Reading a nanobody interface on an ANR family regulator

The target is an ANR family transcriptional regulator from Pasteurellaceae, or possibly one domain of it: MNKNINNFNRFKYYSEQAAKNERCGELQDAKEQWAIAELNAPGVKNREWCKYRAKFCERVLSKPF

The starting binder is a nanobody: DVQLVESGGGSVQAGGSLRLSCAASGKGFTILKMGWFRQAPGKEREGVAAGLASDGRTYYADSVKGRFTVSLDNAENTVYLQMNSLKPEDTALYYCAAIVTLSSGGYTTDFYQYWGQGTQVTVSS

The two are predicted to dock like this:
Amino acid sequence: MNKNINNFNRFKYYSEQAAKNERCGELQDAKEQWAIAELNAPGVKNREWCKYRAKFCERVLSKPF
Amino acid sequence: DVQLVESGGGSVQAGGSLRLSCAASGKGFTILKMGWFRQAPGKEREGVAAGLASDGRTYYADSVKGRFTVSLDNAENTVYLQMNSLKPEDTALYYCAAIVTLSSGGYTTDFYQYWGQGTQVTVSS
Repeated sequence: MNKNINNFNRFKYYSEQAAKNERCGELQDAKEQWAIAELNAPGVKNREWCKYRAKFCERVLSKPF
Repeated sequence: DVQLVESGGGSVQAGGSLRLSCAASGKGFTILKMGWFRQAPGKEREGVAAGLASDGRTYYADSVKGRFTVSLDNAENTVYLQMNSLKPEDTALYYCAAIVTLSSGGYTTDFYQYWGQGTQVTVSS
């Protein structure tokens, strides 16, 4: 197991921050972080999930009802 | 689970005012958006007004813009609807609804999942 705490995993960092912000109701930040996580996703499933969550955040932000 | 309870409905003359409130209670949720919907006899339910919890952004149906004001108190998980210059056409059963995220880790849809029982507003001419 890699114990180097300076090893930056962009996908893990941004997807975890996006999920945290989503759960806290900070949807603009969450949307932006899901988009960054998507760009760094290690595979198709993770990329599609990030895209889907970003779209959820955007719909709540923009959809009146 | 989340429970929504509306209050403040009643009867009023045209031109009058009413204020509705709706409190969300329960455990393990965070409000993302709360809104008001209404359904008049013989009509489909329609959106009236909503408030976004994160930045206080508000949304209104064109038919109520300028007359109704929605506000969301994040600390109390409570949404209000101030209804001024009421018209007979505003007569309807008014429902509170919420979009939430659940602390249990479930990801919700962008649809309003939780609904109150409704409060009647009657505007007579």

The site spans target residues E22 to Q28, a helical face running from W49 to L61, and the tail K63, P64 and F65. The nanobody meets it mostly through CDR1 (T30, L32, K33), CDR2 (A50, L52, R57, Y59) and CDR3 (T101, Y107, D110, Y112). Residues are numbered sequentially along each chain, without an antibody scheme. Every structure and outcome here is computed, and nothing has been measured. Each mutant edits the running best, initially the starting binder, and is compared with it.

Is predicted binding preserved in K33R/L52F/A53T? No, it is reduced, and the model cannot place the mutant reliably. In the running best, K33 hydrogen-bonds to the backbone of target V60 and K63, L52 rests against V60 and L61, and A53 has no stable contact. Arginine keeps the charge but changes the donor geometry, and phenylalanine adds bulk, so either could disturb the fit.

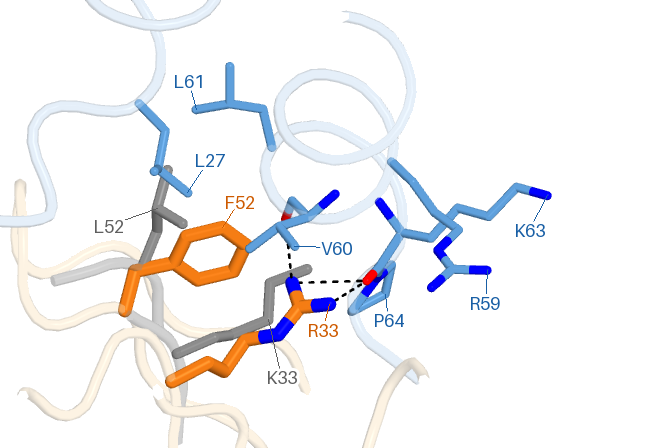
K33R and L52F near target V60, L61 and K63, with old side chains gray, new ones orange and target residues blue. Each close-up shows one of several predicted models, with close polar atoms joined by dashes; the description keeps to bonds found in a majority of the models.

Would ordering T108L/D110S give a better binder? No, an equivalent one is predicted. In CDR3, serine gives up D110's salt bridge to target R59 and its packing on F56 and R59. Binder F111 now packs against both, and the backbone of L108 hydrogen-bonds to target R53, although CDR1 loses some contacts. The salt bridge appears replaceable.

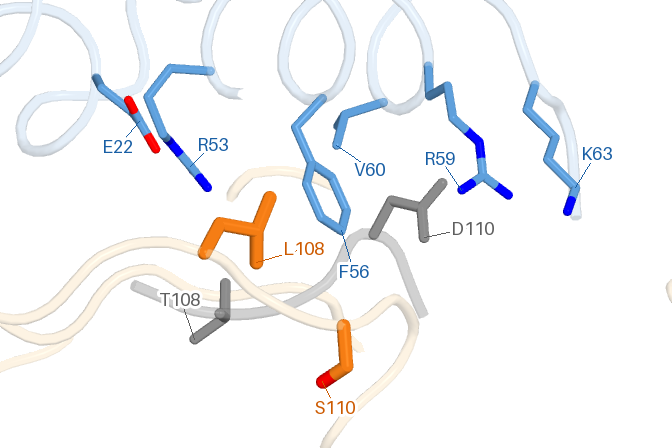
T108L and D110S beside target R53, F56 and R59.

What is the binding consequence of S54T/F111Y? Predicted binding is essentially unaltered. Both original residues only graze the target. T54 now leans on target G25, while Y111 packs against R59, V60 and F65 and hydrogen-bonds to the backbone of R59 and F65. Binder L52 meanwhile slips off V60. A longer list of contacts need not mean a better design.

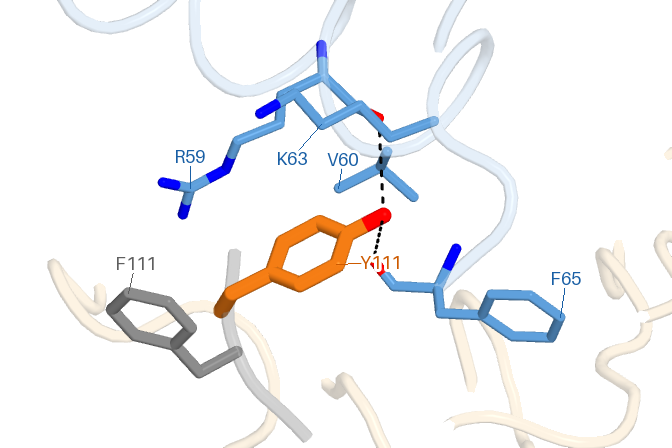
F111Y among target R59, V60, K63 and F65.

Does Y59I/Y107M/Y112V bind less or more avidly than the running best? Far less avidly, the model predicts, with no dependable pose. Binder Y59 hydrogen-bonds to the backbone of target L61 and covers P64, Y107 lies against W49 and R53, and Y112 meets F65. The replacements are hydrophobic but lack flat rings and hydroxyls. Which loss matters most cannot be separated.

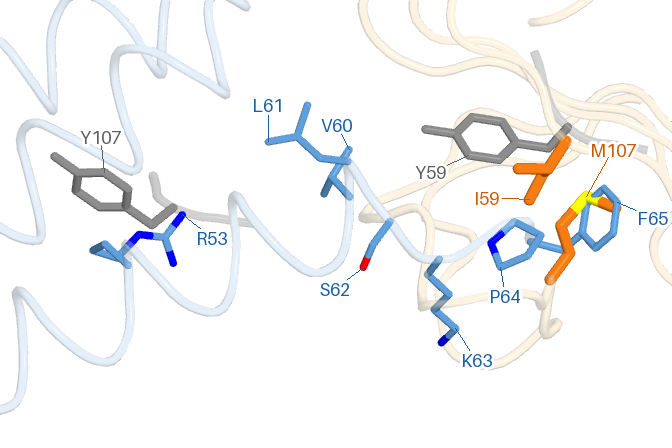
Y59I and Y107M, laid onto the earlier pose, near target R53, L61 and P64.

Does predicted binding survive T30K/L52F/Y59P/I99N? It is reduced. K30 moves its hydrogen bond from the backbone of target R23 to that of C24, and N99 remains marginal. F52 leaves V60 for L61, S62 and P64, while P59 keeps P64 but cannot donate a hydrogen bond to L61. Despite gains by T101 and Y107, binder L32, K33 and Y112 lose their packing on F56, V60 and F65 respectively, which may explain the decline.

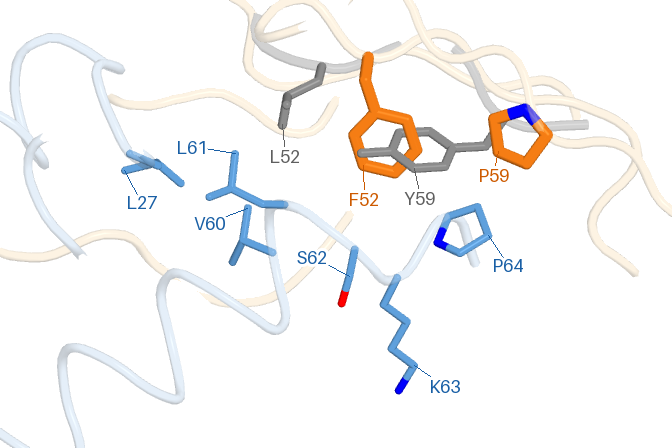
L52F and Y59P beside target V60, L61, S62 and P64.

Would L32F/T108S/Y112D be a better binder to order? No, it is predicted to be far worse, and its placement is uncertain. Binder L32 fits among target G25, L27 and F56, where a rigid ring may be too large. Y112D swaps the aromatic partner of target F65 for a short acid. T108 has little contact to lose, making the other edits likelier causes.

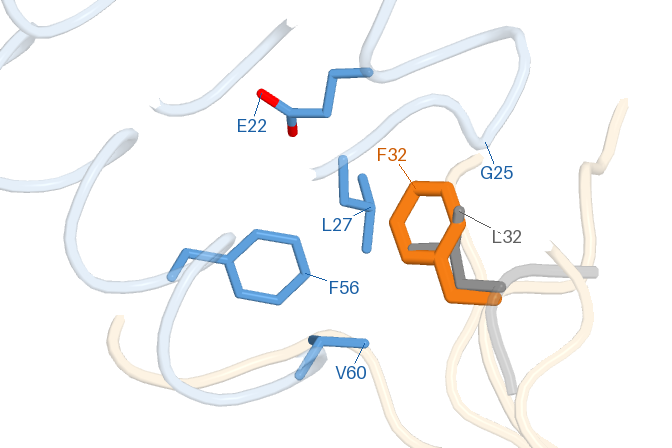
L32F among target G25, L27 and F56.

What does S54A/Y59R/D110S/Y112G do to binding? Predicted binding is reduced, and no reliable pose emerges. S54 is peripheral, and D110S has already appeared in a neutral mutant. That points tentatively to the tyrosines: arginine brings a positive charge toward the tail that carries target K63, and glycine leaves no side chain to meet F65.

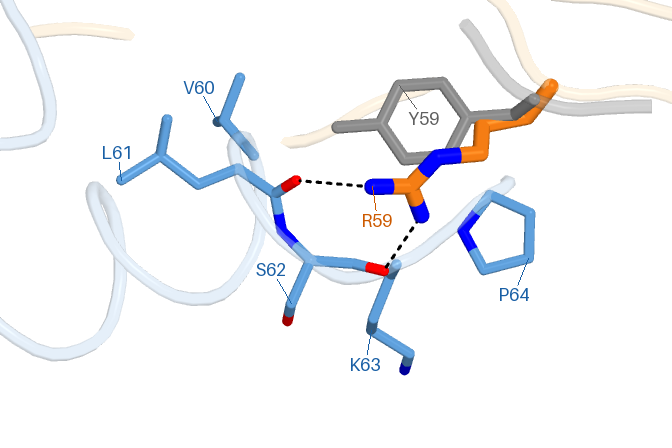
Y59R near target L61, K63 and P64.

Is S54T/R57Y/Y107H a more or less avid binder? Less avid, by prediction. T54 gains a hydrogen bond to the backbone of target G25 and packs on E26. However, Y57 loses the arginine's bond to the L61 backbone and finds no lasting partner, while the smaller H107 keeps W49 but lets go of R53. These losses plausibly outweigh the gain.

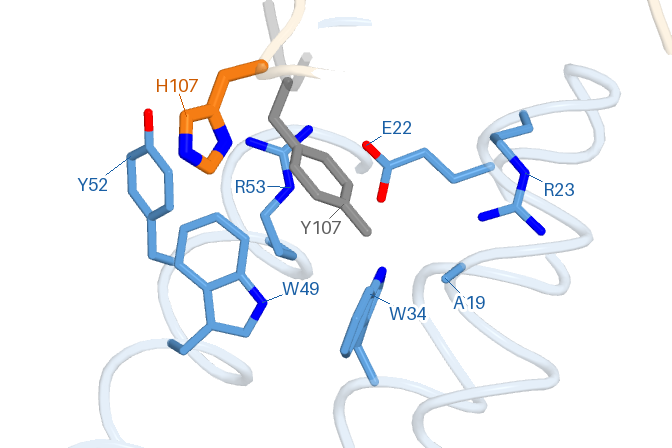
Y107H near target W49 and R53.

Is binding preserved in L52V/Y59G? It is predicted to be preserved and improved, and this mutant becomes the running best. Both edits shrink CDR2 side chains: V52 keeps target L61 but releases V60, and G59 gives up the L61 hydrogen bond and only brushes P64 and F65. In return, binder K33 packs on F65 and bonds to its backbone, and R57 packs on L61. Less bulk may let the target's tail settle closer, though neither edit is tested alone.

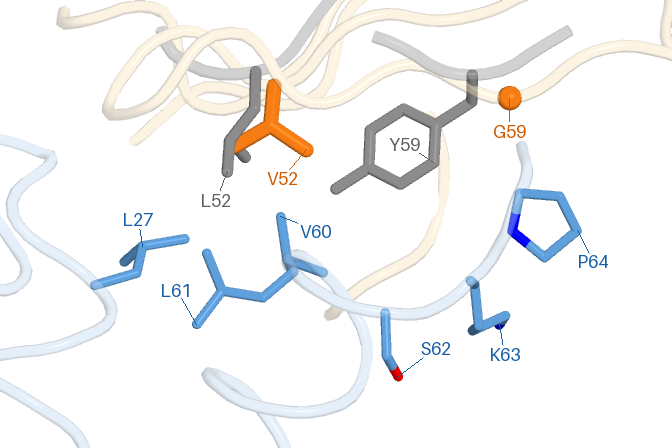
L52V and Y59G beside target V60, L61 and P64.

Would ordering V52L/Y112N improve on that? No, a far worse binder is predicted. The restored leucine regains target V60, but N112 has no steady contact where tyrosine met F65. The recently gained contacts of K33 with F65 and R57 with L61 also vanish. Since the starting binder accommodates L52, losing the ring at 112 is the stronger suspect.

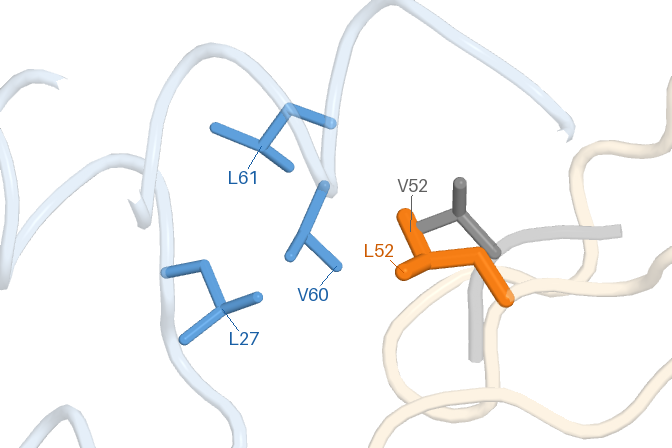
V52L near target L27, V60 and L61.

How does K33P/T109S affect binding? Predicted binding is greatly reduced, with no trustworthy pose. Binder K33 hydrogen-bonds to the backbone of target V60, K63 and F65, where exposed carbonyl oxygens would suit its amino group. Proline has neither that donor nor the reach. T109 only skims Y52 and F56, so its change probably matters less.

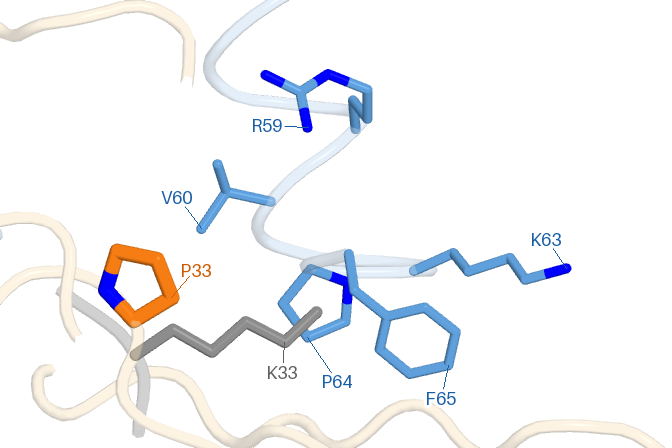
K33P facing target V60, K63 and F65.

Does T101E/D110N/Y112E bind less or more avidly? The prediction is far less avidly, and the complex is poorly defined. Binder T101 packs on target R23, and a glutamate there could be repelled by neighbouring E22. Asparagine removes the charge with which D110 now pairs with R59 and K63, and E112 removes the ring beside F65. Adding acids near a site rich in arginine and lysine is evidently no guarantee of a gain.

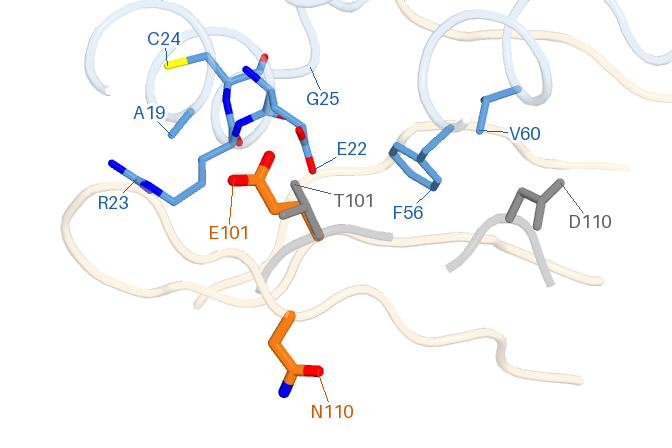
T101E and D110N, laid onto the earlier pose, near target E22, R23 and F56.

Is predicted binding retained in K33E/R57L/T108I/D110P? No, it falls sharply, and the model settles on no pose. Glutamate at 33 would face backbone oxygens with a negative charge and no donor. Leucine cannot make R57's hydrogen bond to target L61. In CDR3, I108 adds bulk against F56, and P110 removes the salt bridges and constrains the loop. Any of these could contribute.

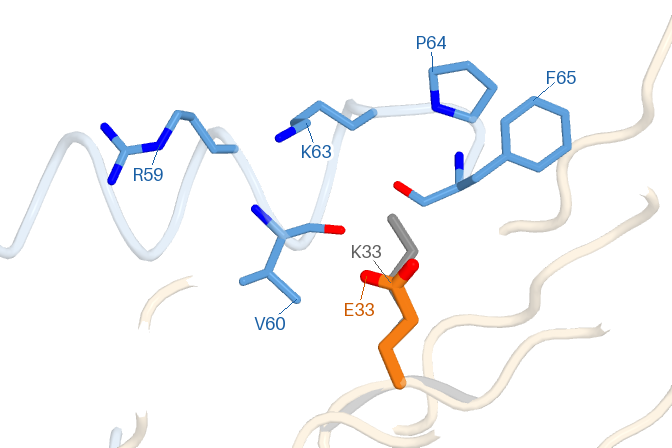
K33E, laid onto the earlier pose, facing target V60, K63 and F65.

Would D55M/D110W/Y112F be the better order? No, it is predicted to be a worse binder. M55 gains packing on target L61, and W110 covers F56 and R59 without the salt bridges. F112 makes only glancing contact with P64 and F65, and binder K33 loses F65 too. A looser hold on the tail may be the cost, so even the hydroxyl of Y112 could matter.

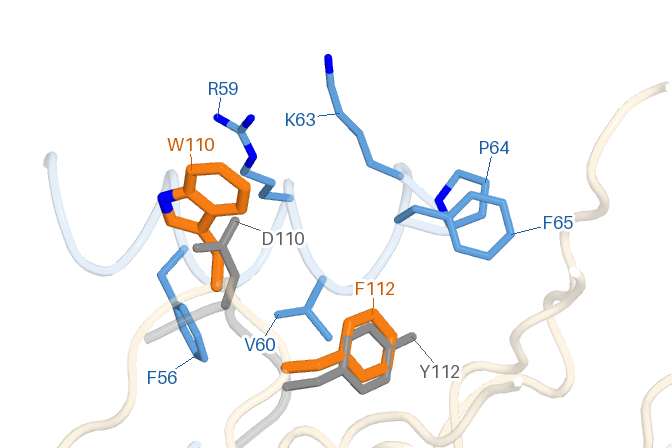
D110W and Y112F near target F56, R59 and F65.

What follows for binding from K33G/S54F? Predicted binding is greatly reduced, and the pose is unresolved. Glycine removes the lysine's hydrogen bonds and its packing on target V60 and F65. Phenylalanine may also crowd G25 to L27, which S54 scarcely reaches. The result fits a need for lysine at 33, without isolating it.

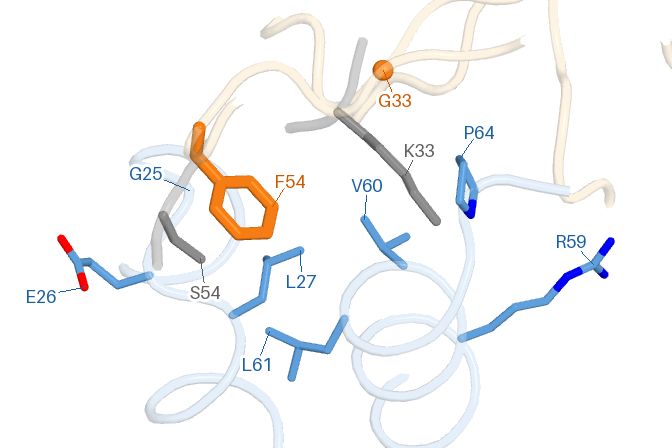
K33G and S54F near target G25, L27 and V60.

Does T30K/S54T/T101S/D110Y bind less or more avidly? More avidly, according to the model, and it becomes the running best. Y110 trades salt bridges for packing across target F56, R59, V60 and K63, plus a hydrogen bond to the F65 backbone. A tyrosine ring suits both hydrophobic groups and the long stems of basic side chains. S101 bonds to the R23 backbone, T54 bonds to that of G25, and K30 exchanges its R23 bond for packing on C24. Binder K33 loses F65, so Y110 may be taking over there, but the credit is shared.

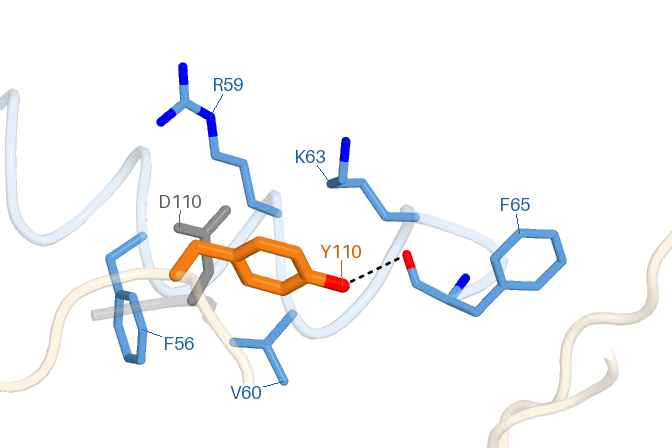
D110Y among target F56, R59, V60, K63 and F65.

Is binding preserved in K30T/T54S/T109I? It is preserved and improved in the prediction, making this the running best. The first two edits restore starting residues: T30 still packs on target C24, while S54 gives up the G25 hydrogen bond. I109 is as peripheral to Y52 and F56 as threonine was. The contacts do not explain the gain, but K30 and T54 are evidently dispensable.

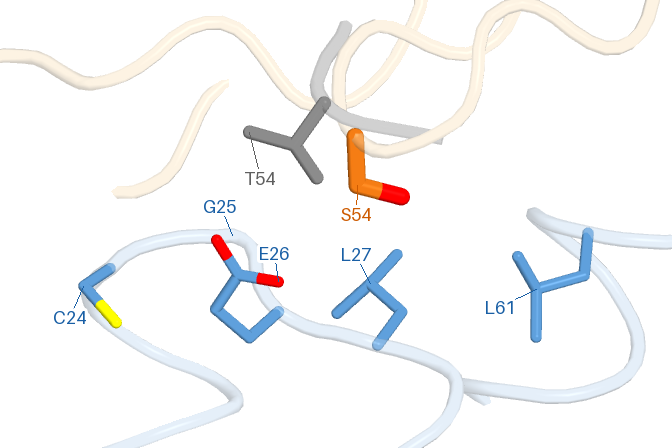
T54S beside target G25, E26 and L27.

Would ordering Y107F/T108S/Y110F give a better binder? No, an equivalent one is expected. F107 keeps target W49 and R53 and adds A19, E22 and R23, suggesting that the ring matters more than the hydroxyl here. S108 keeps its backbone bond to R53 but leaves F56. F110 loses nearly all of the tyrosine's contacts, while binder I99 picks up F56 and K33 regains F65. Gains and losses may cancel.

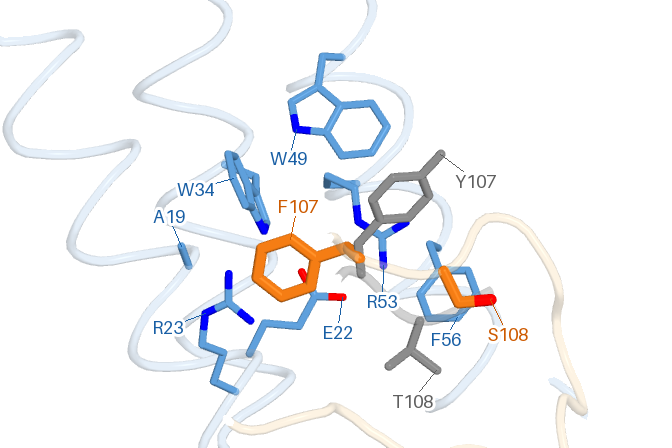
Y107F and T108S near target R23, W49, R53 and F56.

What is the effect of R57G/Y107Q/Y110N on binding? Predicted binding is greatly reduced. G57 loses the packing on target L61, and N110 holds none of the surface that tyrosine covered. Q107 still reaches W49 and R53, though without a ring. Binder K33 shifts its bonding from K63 to S62 and F65, while Y112 and framework A61 lose F65. The lost hydrophobic cover is a likely cause.

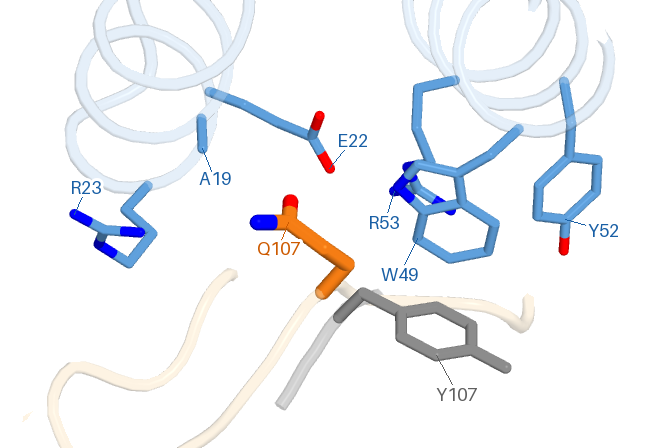
Y107Q near target W49 and R53.

The best design overall carries L52V/Y59G/T101S/T109I/D110Y relative to the start. It is predicted to bind far better, with a confidently modelled interface.

Its sequence is: DVQLVESGGGSVQAGGSLRLSCAASGKGFTILKMGWFRQAPGKEREGVAAGVASDGRTGYADSVKGRFTVSLDNAENTVYLQMNSLKPEDTALYYCAAIVSLSSGGYTIYFYQYWGQGTQVTVSS

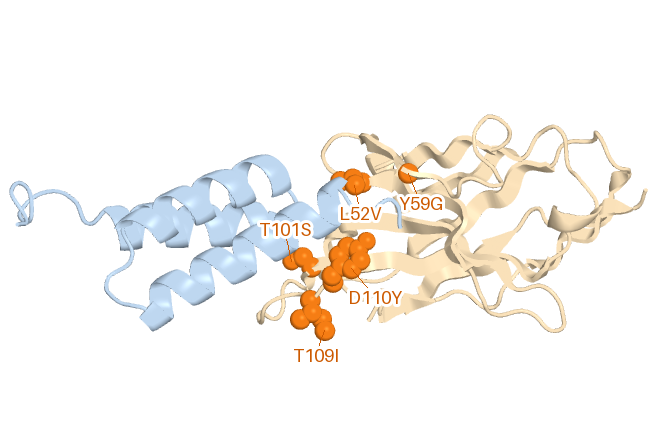
The final complex, with the target pale blue, the binder pale orange and side chains that differ from the start as orange spheres.

The predictions favor a binder that covers target F56, V60, L61 and F65 and offers hydrogen bonds to the exposed backbone at the helix end and tail. Binder K33 and Y112 appear central: every mutant replacing either fares worse, though always alongside other edits. The predictions also favor tyrosine at 110 across F56 to K63, with phenylalanine tolerated in one combination, and a six-membered aromatic ring at 107 against W49 and R53. Around these, they favor L32 against L27 and F56, R57 against L61, the compact pair V52 and G59, and a small hydroxyl side chain at 101 beside R23. The changes to avoid are acids at 33, 101 or 112, extra bulk at 32 or 52, and small polar replacements for the CDR3 aromatics.